Student: A phenylalanine sits in a loop at this site, near a helix and the edge of a sheet. The target is a RidA family protein from a Verrucomicrobiota bacterium, and the design is an 82-residue minibinder.

Target: MYTNRSSAEEIWGQQARQALRNVQTAIEAAGGTLADIVALRIYMVNYKPEQADAVVSALREFFPEDGRPASTWIGVSTLAVSNFLIEIEATAVLE

Starting binder: RHRFRRFRLESLELDRRRGTLRATLKVVDDDDDDDDDDEDVPLVPPAPGAPENPEDAENRRYAITLRINAQGDIQALSGAYV

Predicted complex (target, then binder):
Amino acid sequence: MYTNRSSAEEIWGQQARQALRNVQTAIEAAGGTLADIVALRIYMVNYKPEQADAVVSALREFFPEDGRPASTWIGVSTLAVSNFLIEIEATAVLE
Amino acid sequence: RHRFRRFRLESLELDRRRGTLRATLKVVDDDDDDDDDDEDVPLVPPAPGAPENPEDAENRRYAITLRINAQGDIQALSGAYV
Repeated sequence: MYTNRSSAEEIWGQQARQALRNVQTAIEAAGGTLADIVALRIYMVNYKPEQADAVVSALREFFPEDGRPASTWIGVSTLAVSNFLIEIEATAVLE
Repeated sequence: RHRFRRFRLESLELDRRRGTLRATLKVVDDDDDDDDDDEDVPLVPPAPGAPENPEDAENRRYAITLRINAQGDIQALSGAYV
């Protein structure tokens, strides 16, 4: 099945990257870094495997190489803010 | 007429000596009838297991969990010594 890769993946990628950026900003304000993140939960509206590449690409931008935290990907039917497709829950352990 | 209120995270500050995690939130009102940037600073209670001596708190690890979307709407925020 052919999909319009540029529009669908742009939306998922844009939301994933911005959510990760918001996580980064919050952790840094508290005195940590992205390297302190030990776990992620990624909530995705109506998740299908076709969206995985956009989310993986976003994770690679923020967690290079072998420093990627353990992540759990969770499909949901909707989120509290219904205009959005992704919420990221991050747990950081600050030393 | 009541609305779903959203809270957008503006800043976060950890005081490890007291174990307090303090957030500044922007209240987002969908009606837009009042350009009101109400900033609430919710009190996150002192983390369980805090050391008796505040100077020892800086030697303890502290865990922060937050759940957030691309617009900065926050759905969860917590902290604890570990």

How do they meet?

Tutor: That phenylalanine is the target's F84, which meets the binder's A70 and Q71. The binder's fourth strand extends the target's sheet, with Y62, I64, L66 and I68 hydrogen-bonding backbone to backbone with L94, A92, A90 and I88. Its first strand lies against the target's helix at A26 and A30. No binder here has been made or tested, so structures and binding effects alike are predictions.

Student: With the start as the baseline, what do the binder swaps F4L, L14S and L66V do?

Tutor: Predicted affinity is lower. L4 gains packing on the target's A80 and V81, but S14 only grazes A30, and V66 trades I27 for A26 while keeping its backbone bond. Shorter side chains at 14 and 66 may cover the helix less well.

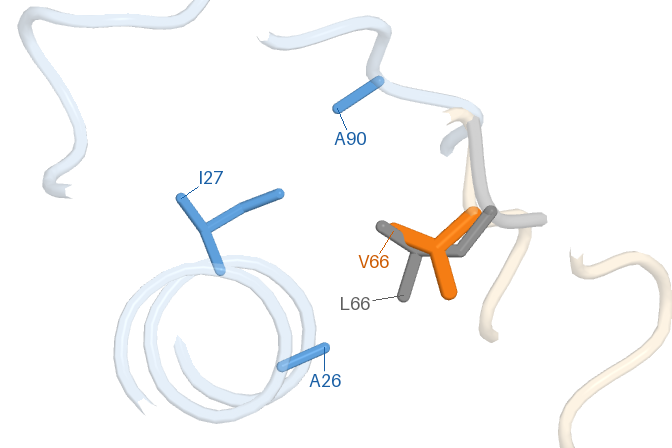
L66V near the target's A26, I27 and A90, with the old side chain gray, the new one orange and target residues blue. Throughout, dashed lines are the polar contacts of just the one model drawn; the description keeps to bonds found in a majority of the models.

Student: What about L12S, Y62L and I68T?

Tutor: Predicted affinity is far lower, and no reliable pose emerges. In the baseline, L12 rests on the target's A26 and A30, and I68 on N22. Making both smaller and polar plausibly costs packing, but there are no new contacts to check.

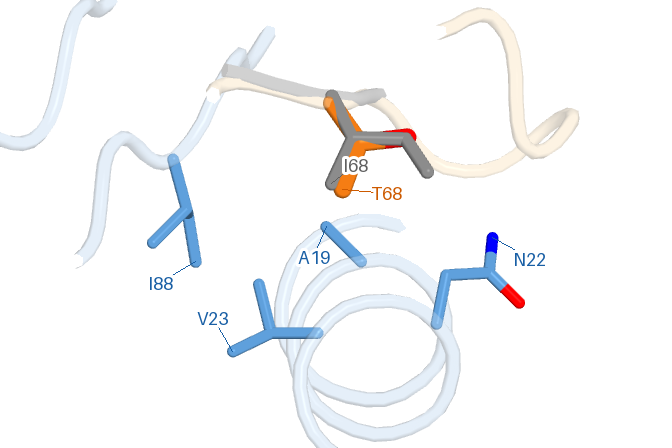
I68T with the target's A19, N22, V23 and I88.

Student: And E13S, T20V and Y62V?

Tutor: These give higher predicted affinity and become the baseline. V62 keeps the backbone bond to the target's L94, S13 skims A30 as well as A29, and position 20 still has no steady contact. The contacts hardly explain the gain. Valine suits strands, so it may steady the binder's own sheet.

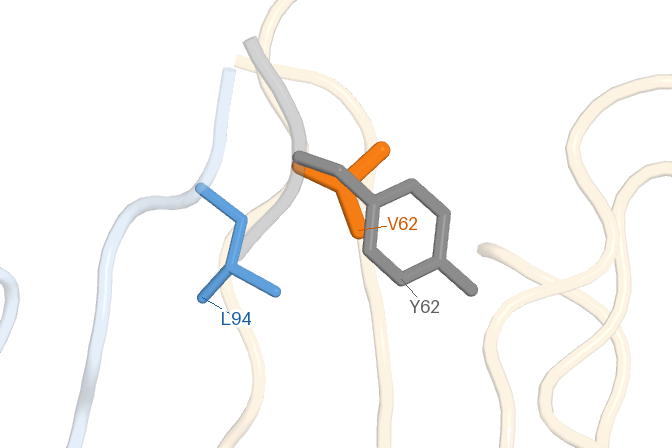
Y62V beside the target's L94.

Student: How does the trial with P45I, R60S and A63V go?

Tutor: Predicted affinity is higher again, and all three carry into the baseline. I45 makes no steady target contact, S60 brushes the target's L94 and E95, and V63 touches T91, A92 and V93 as lightly as alanine does. The binder's T65 even loses its hydrogen bond to T91. Any benefit may be internal, since isoleucine and valine favor strands more than proline and alanine do.

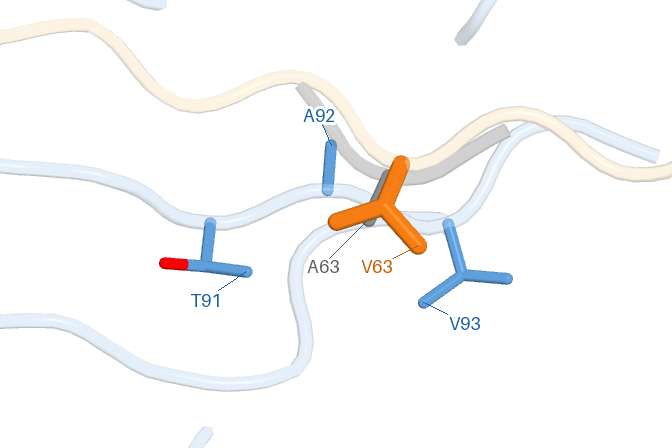
A63V opposite the target's T91, A92 and V93.

Student: Suppose we make R6K, R16M and I68V.

Tutor: The result is lower predicted affinity. K6 still lies on the target's V81, and V68 keeps its contacts with N22 and I88. Methionine, however, cannot replace R16's hydrogen bond to the target's E95 backbone. That loss may contribute, despite new packing by the binder's L9 and L14.

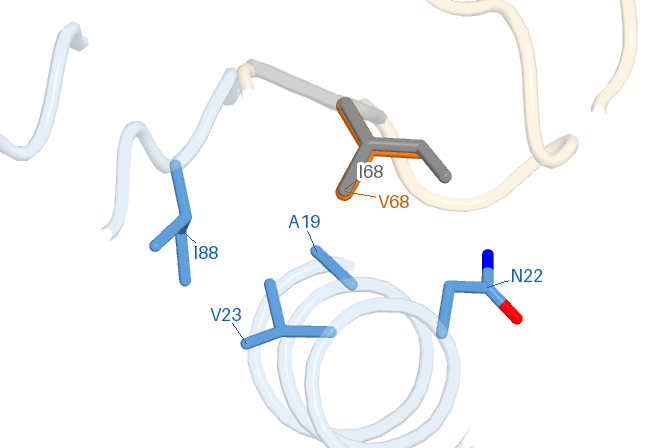
I68V among the target's A19, N22, V23 and I88.

Student: What happens with V63M, D73V and Q75M?

Tutor: Predicted affinity is about the same, so the baseline stays. M63 reaches the target's T91 and V93, and M75 settles on V81 and E87, while V73 loosens its contact with V81. The added packing brings no net gain.

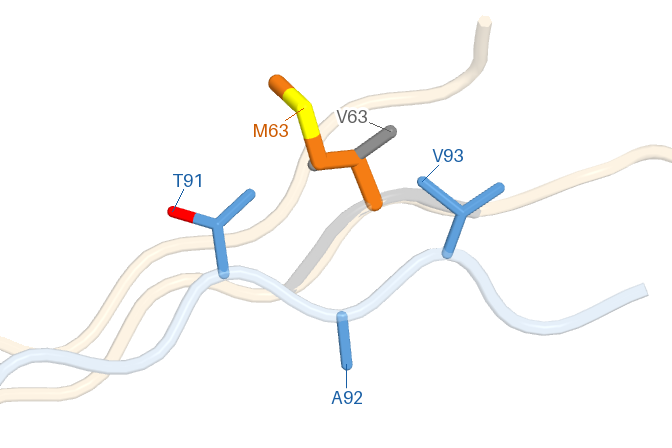
V63M across from the target's T91, A92 and V93.

Student: Now L14F, V62Y and L66I?

Tutor: For this set, predicted affinity is lower. The restored Y62 packs against the target's L94, but F14 loses A30 and I66 loses I27. The ring at 14 may fit poorly where leucine lies against the helix, though no swap is isolated.

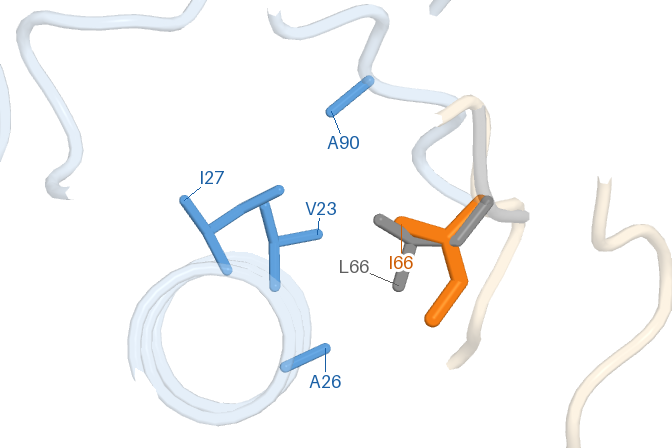
L66I facing the target's V23, A26, I27 and A90.

Student: What if L66I comes with L12M and S13E instead?

Tutor: Predicted affinity is essentially unchanged, and the baseline stands. M12 covers the target's A26 as leucine does, and E13 only grazes A29. I66 again loses I27 while keeping its bond to A90. So that side-chain contact seems dispensable here, and the previous drop may owe more to L14F or V62Y.

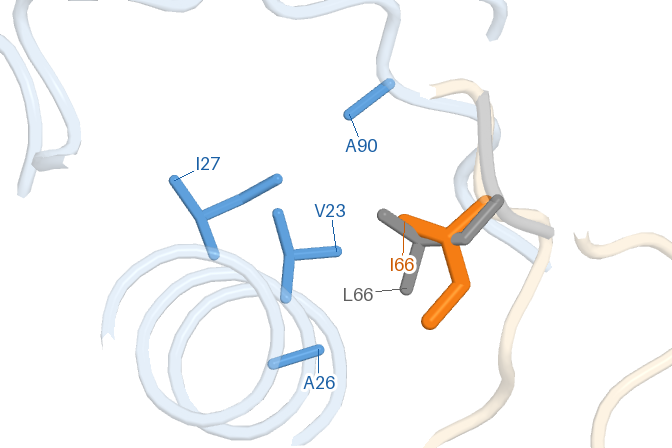
L66I with the target's V23, A26, I27 and A90.

Student: How do L12H, V63I and L66M fare?

Tutor: They leave predicted affinity much lower. H12 gives up the target's A26 and merely brushes A29. I63 changes little, and M66 touches both A26 and I27. Polar histidine may suit this alanine patch poorly, which would fit the earlier drop with serine at 12.

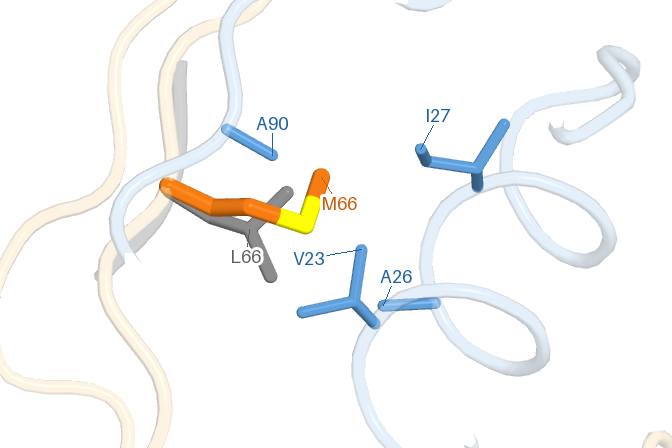
L66M near the target's V23, A26, I27 and A90.

Student: And the swaps I64W, N69T and D73F?

Tutor: Predicted affinity is sharply lower. W64 still meets the target's L94, but its backbone bond to A92 is gone. T69 loses the bond to N22 and the packing on F84, and F73 leaves V81. The binder's L66 and A70 lose packing too. Tryptophan may be too bulky for the strand pairing, although the loop swaps could also disturb the fit.

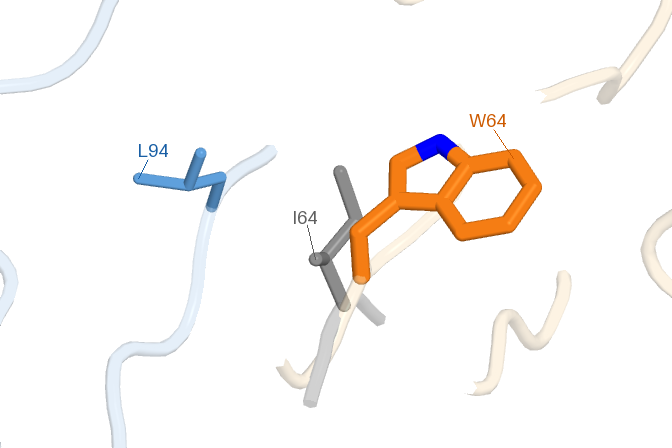
I64W by the target's L94, with the old binder laid onto the new pose.

Student: What comes of S60D, I64L and R67Y?

Tutor: Here predicted affinity is lower. L64 keeps its bond to the target's A92 and adds I27, while D60 only skims L94. Y67 adds packing on I88, but replaces arginine's salt bridge to E87 with a hydrogen bond. With the target's E87 and E89 both close, losing a positive charge may be costly.

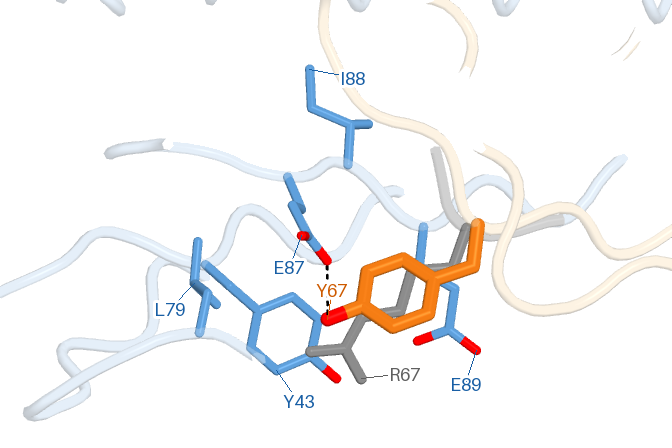
R67Y among the target's Y43, L79, E87, I88 and E89.

Student: Take L12M, L66V and I68Y.

Tutor: Predicted affinity ends up far lower. Yet M12 spreads over the target's A29 and A30, V66 trades I27 for V23 and A26, and Y68 adds V23 and A26. The backbone bonds at 66 and 68 survive, though the binder's D73 leaves V81. The contacts offer no clear cause; tyrosine might crowd the space beside the helix.

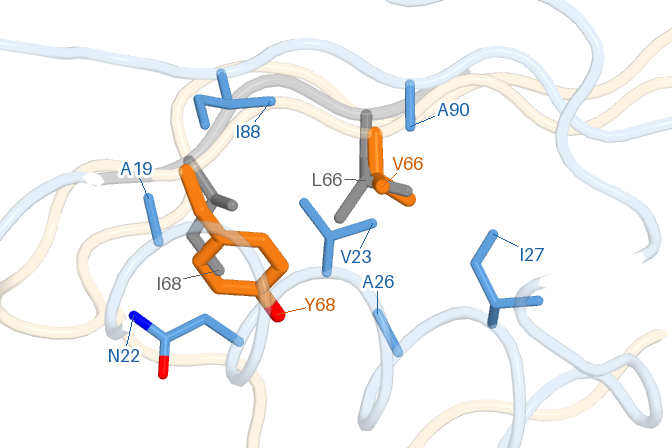
I68Y and L66V with the target's N22, V23, A26, I27, I88 and A90.

Student: What do V62Q, V63E and I64Q do?

Tutor: Predicted affinity is much lower, with no dependable pose. In the baseline, these are three nonpolar, strand-favoring residues running along the target's A92 to L94. Polar replacements probably weaken both the strand and its packing against L94.

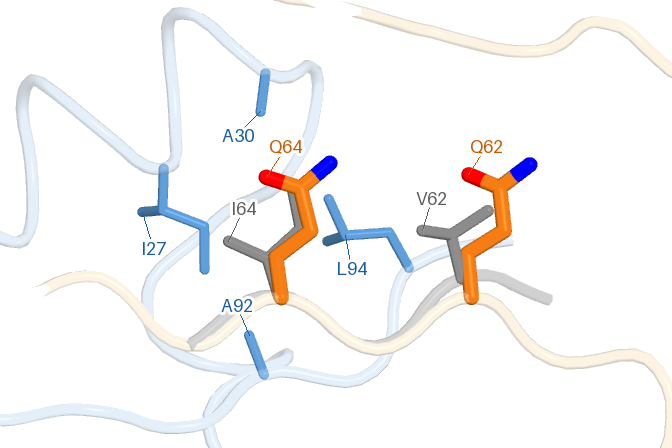
I64Q and V62Q near the target's I27, A30, A92 and L94.

Student: How about V63M, N69M and A70F?

Tutor: Far lower predicted affinity follows. M63 packs on the target's T91 and V93, M69 adds E87, and F70 adds A19. The backbone bonds to N22 persist, while the binder's D73 loses V81. These contacts don't account for so large a drop. Since V63M appears in a neutral trial, I suspect the loop swaps, which may strain the turn beside the target's F84.

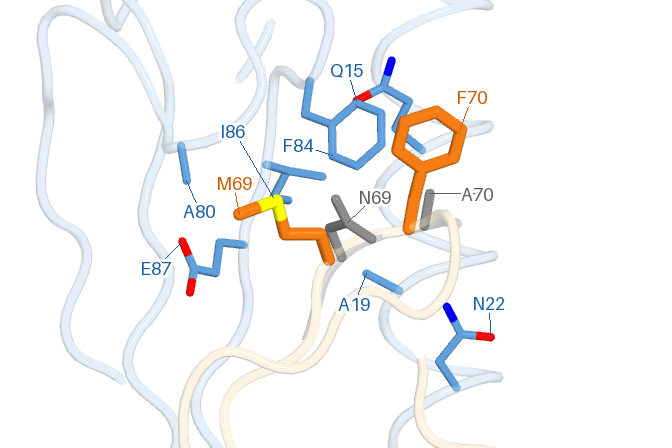
A70F and N69M with the target's Q15, A19, N22, F84 and E87.

Student: And L9F with V63I and R67Y?

Tutor: Predicted affinity is markedly lower. F9 goes from leucine's faint touch on the target's A26 to packing on T25 and A26, and I63 still only skims the strand. Y67 has neither a salt bridge nor a hydrogen bond to E87. That fits a preference for arginine without proving it.

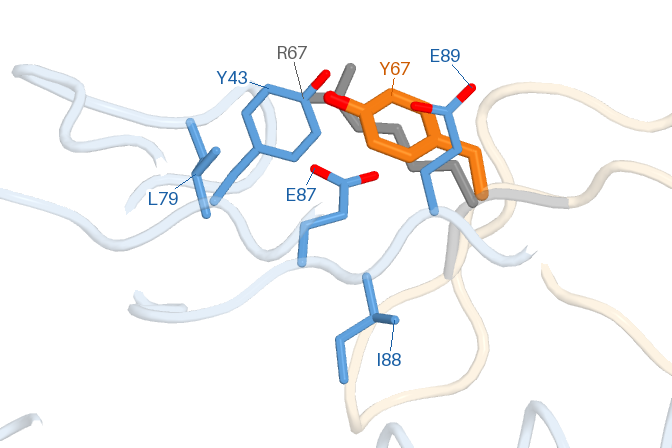
R67Y beside the target's Y43, E87, I88 and E89.

Student: What about L9F, L12F and S13N?

Tutor: This trial has lower predicted affinity. F9 again covers the target's T25 and A26, F12 extends from A26 to A29 and A30, and N13 only brushes A29. The extra contact doesn't explain the decline, but rigid rings may sit awkwardly on this helix face.

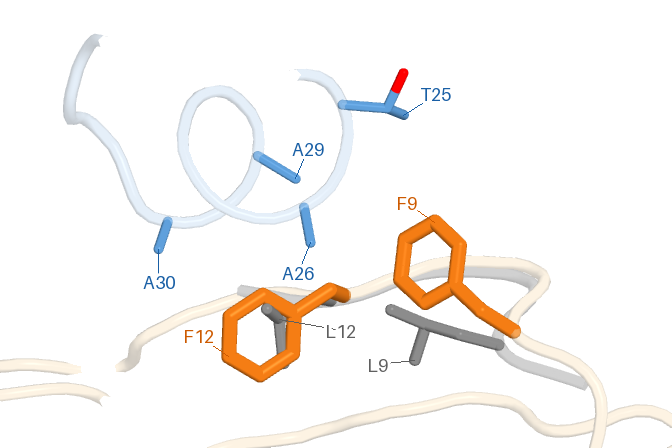
L12F and L9F against the target's T25, A26, A29 and A30.

Student: Which design is best overall?

Tutor: The baseline carrying E13S, T20V, P45I, R60S, Y62V and A63V. Its predicted affinity is far higher than the start's, and its interface is modelled with confidence.

Final binder: RHRFRRFRLESLSLDRRRGVLRATLKVVDDDDDDDDDDEDVPLVIPAPGAPENPEDAENSRVVITLRINAQGDIQALSGAYV

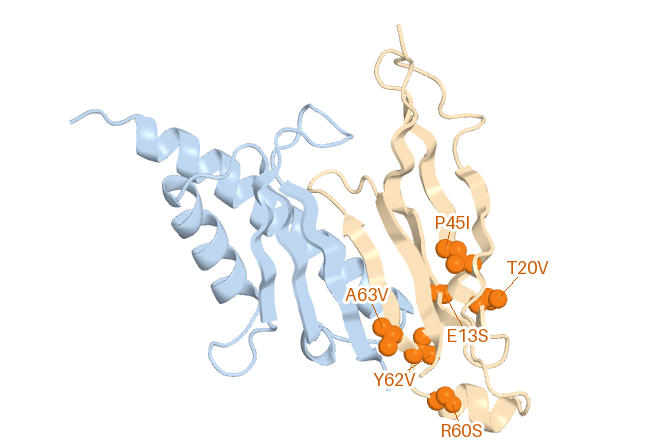
The final complex, with the target pale blue, the binder pale orange and side chains that differ from the start as orange spheres.

Student: So what does this target want from a binder?

Tutor: The predictions favor a strand that pairs with the target's L94, A92, A90 and I88 through binder positions 62, 64, 66 and 68. They favor medium-sized nonpolar side chains there: valine at 62, isoleucine at 64 and 68, and leucine or perhaps isoleucine at 66. The binder's R67, R61 and R16 suit the target's E87 and E95. Its N69 and small A70 fit beside the target's N22 and F84, while leucines at 12 and 14 cover A26 and A30, with methionine apparently tolerated at 12.

Because the swaps come in groups, each preference is an inference. The predictions argue against polar residues at 12 or throughout 62 to 64, against losing the charge at 67, and against adding large rings at 9, 12, 14, 64, 68 or 70, even where they touch more of the target.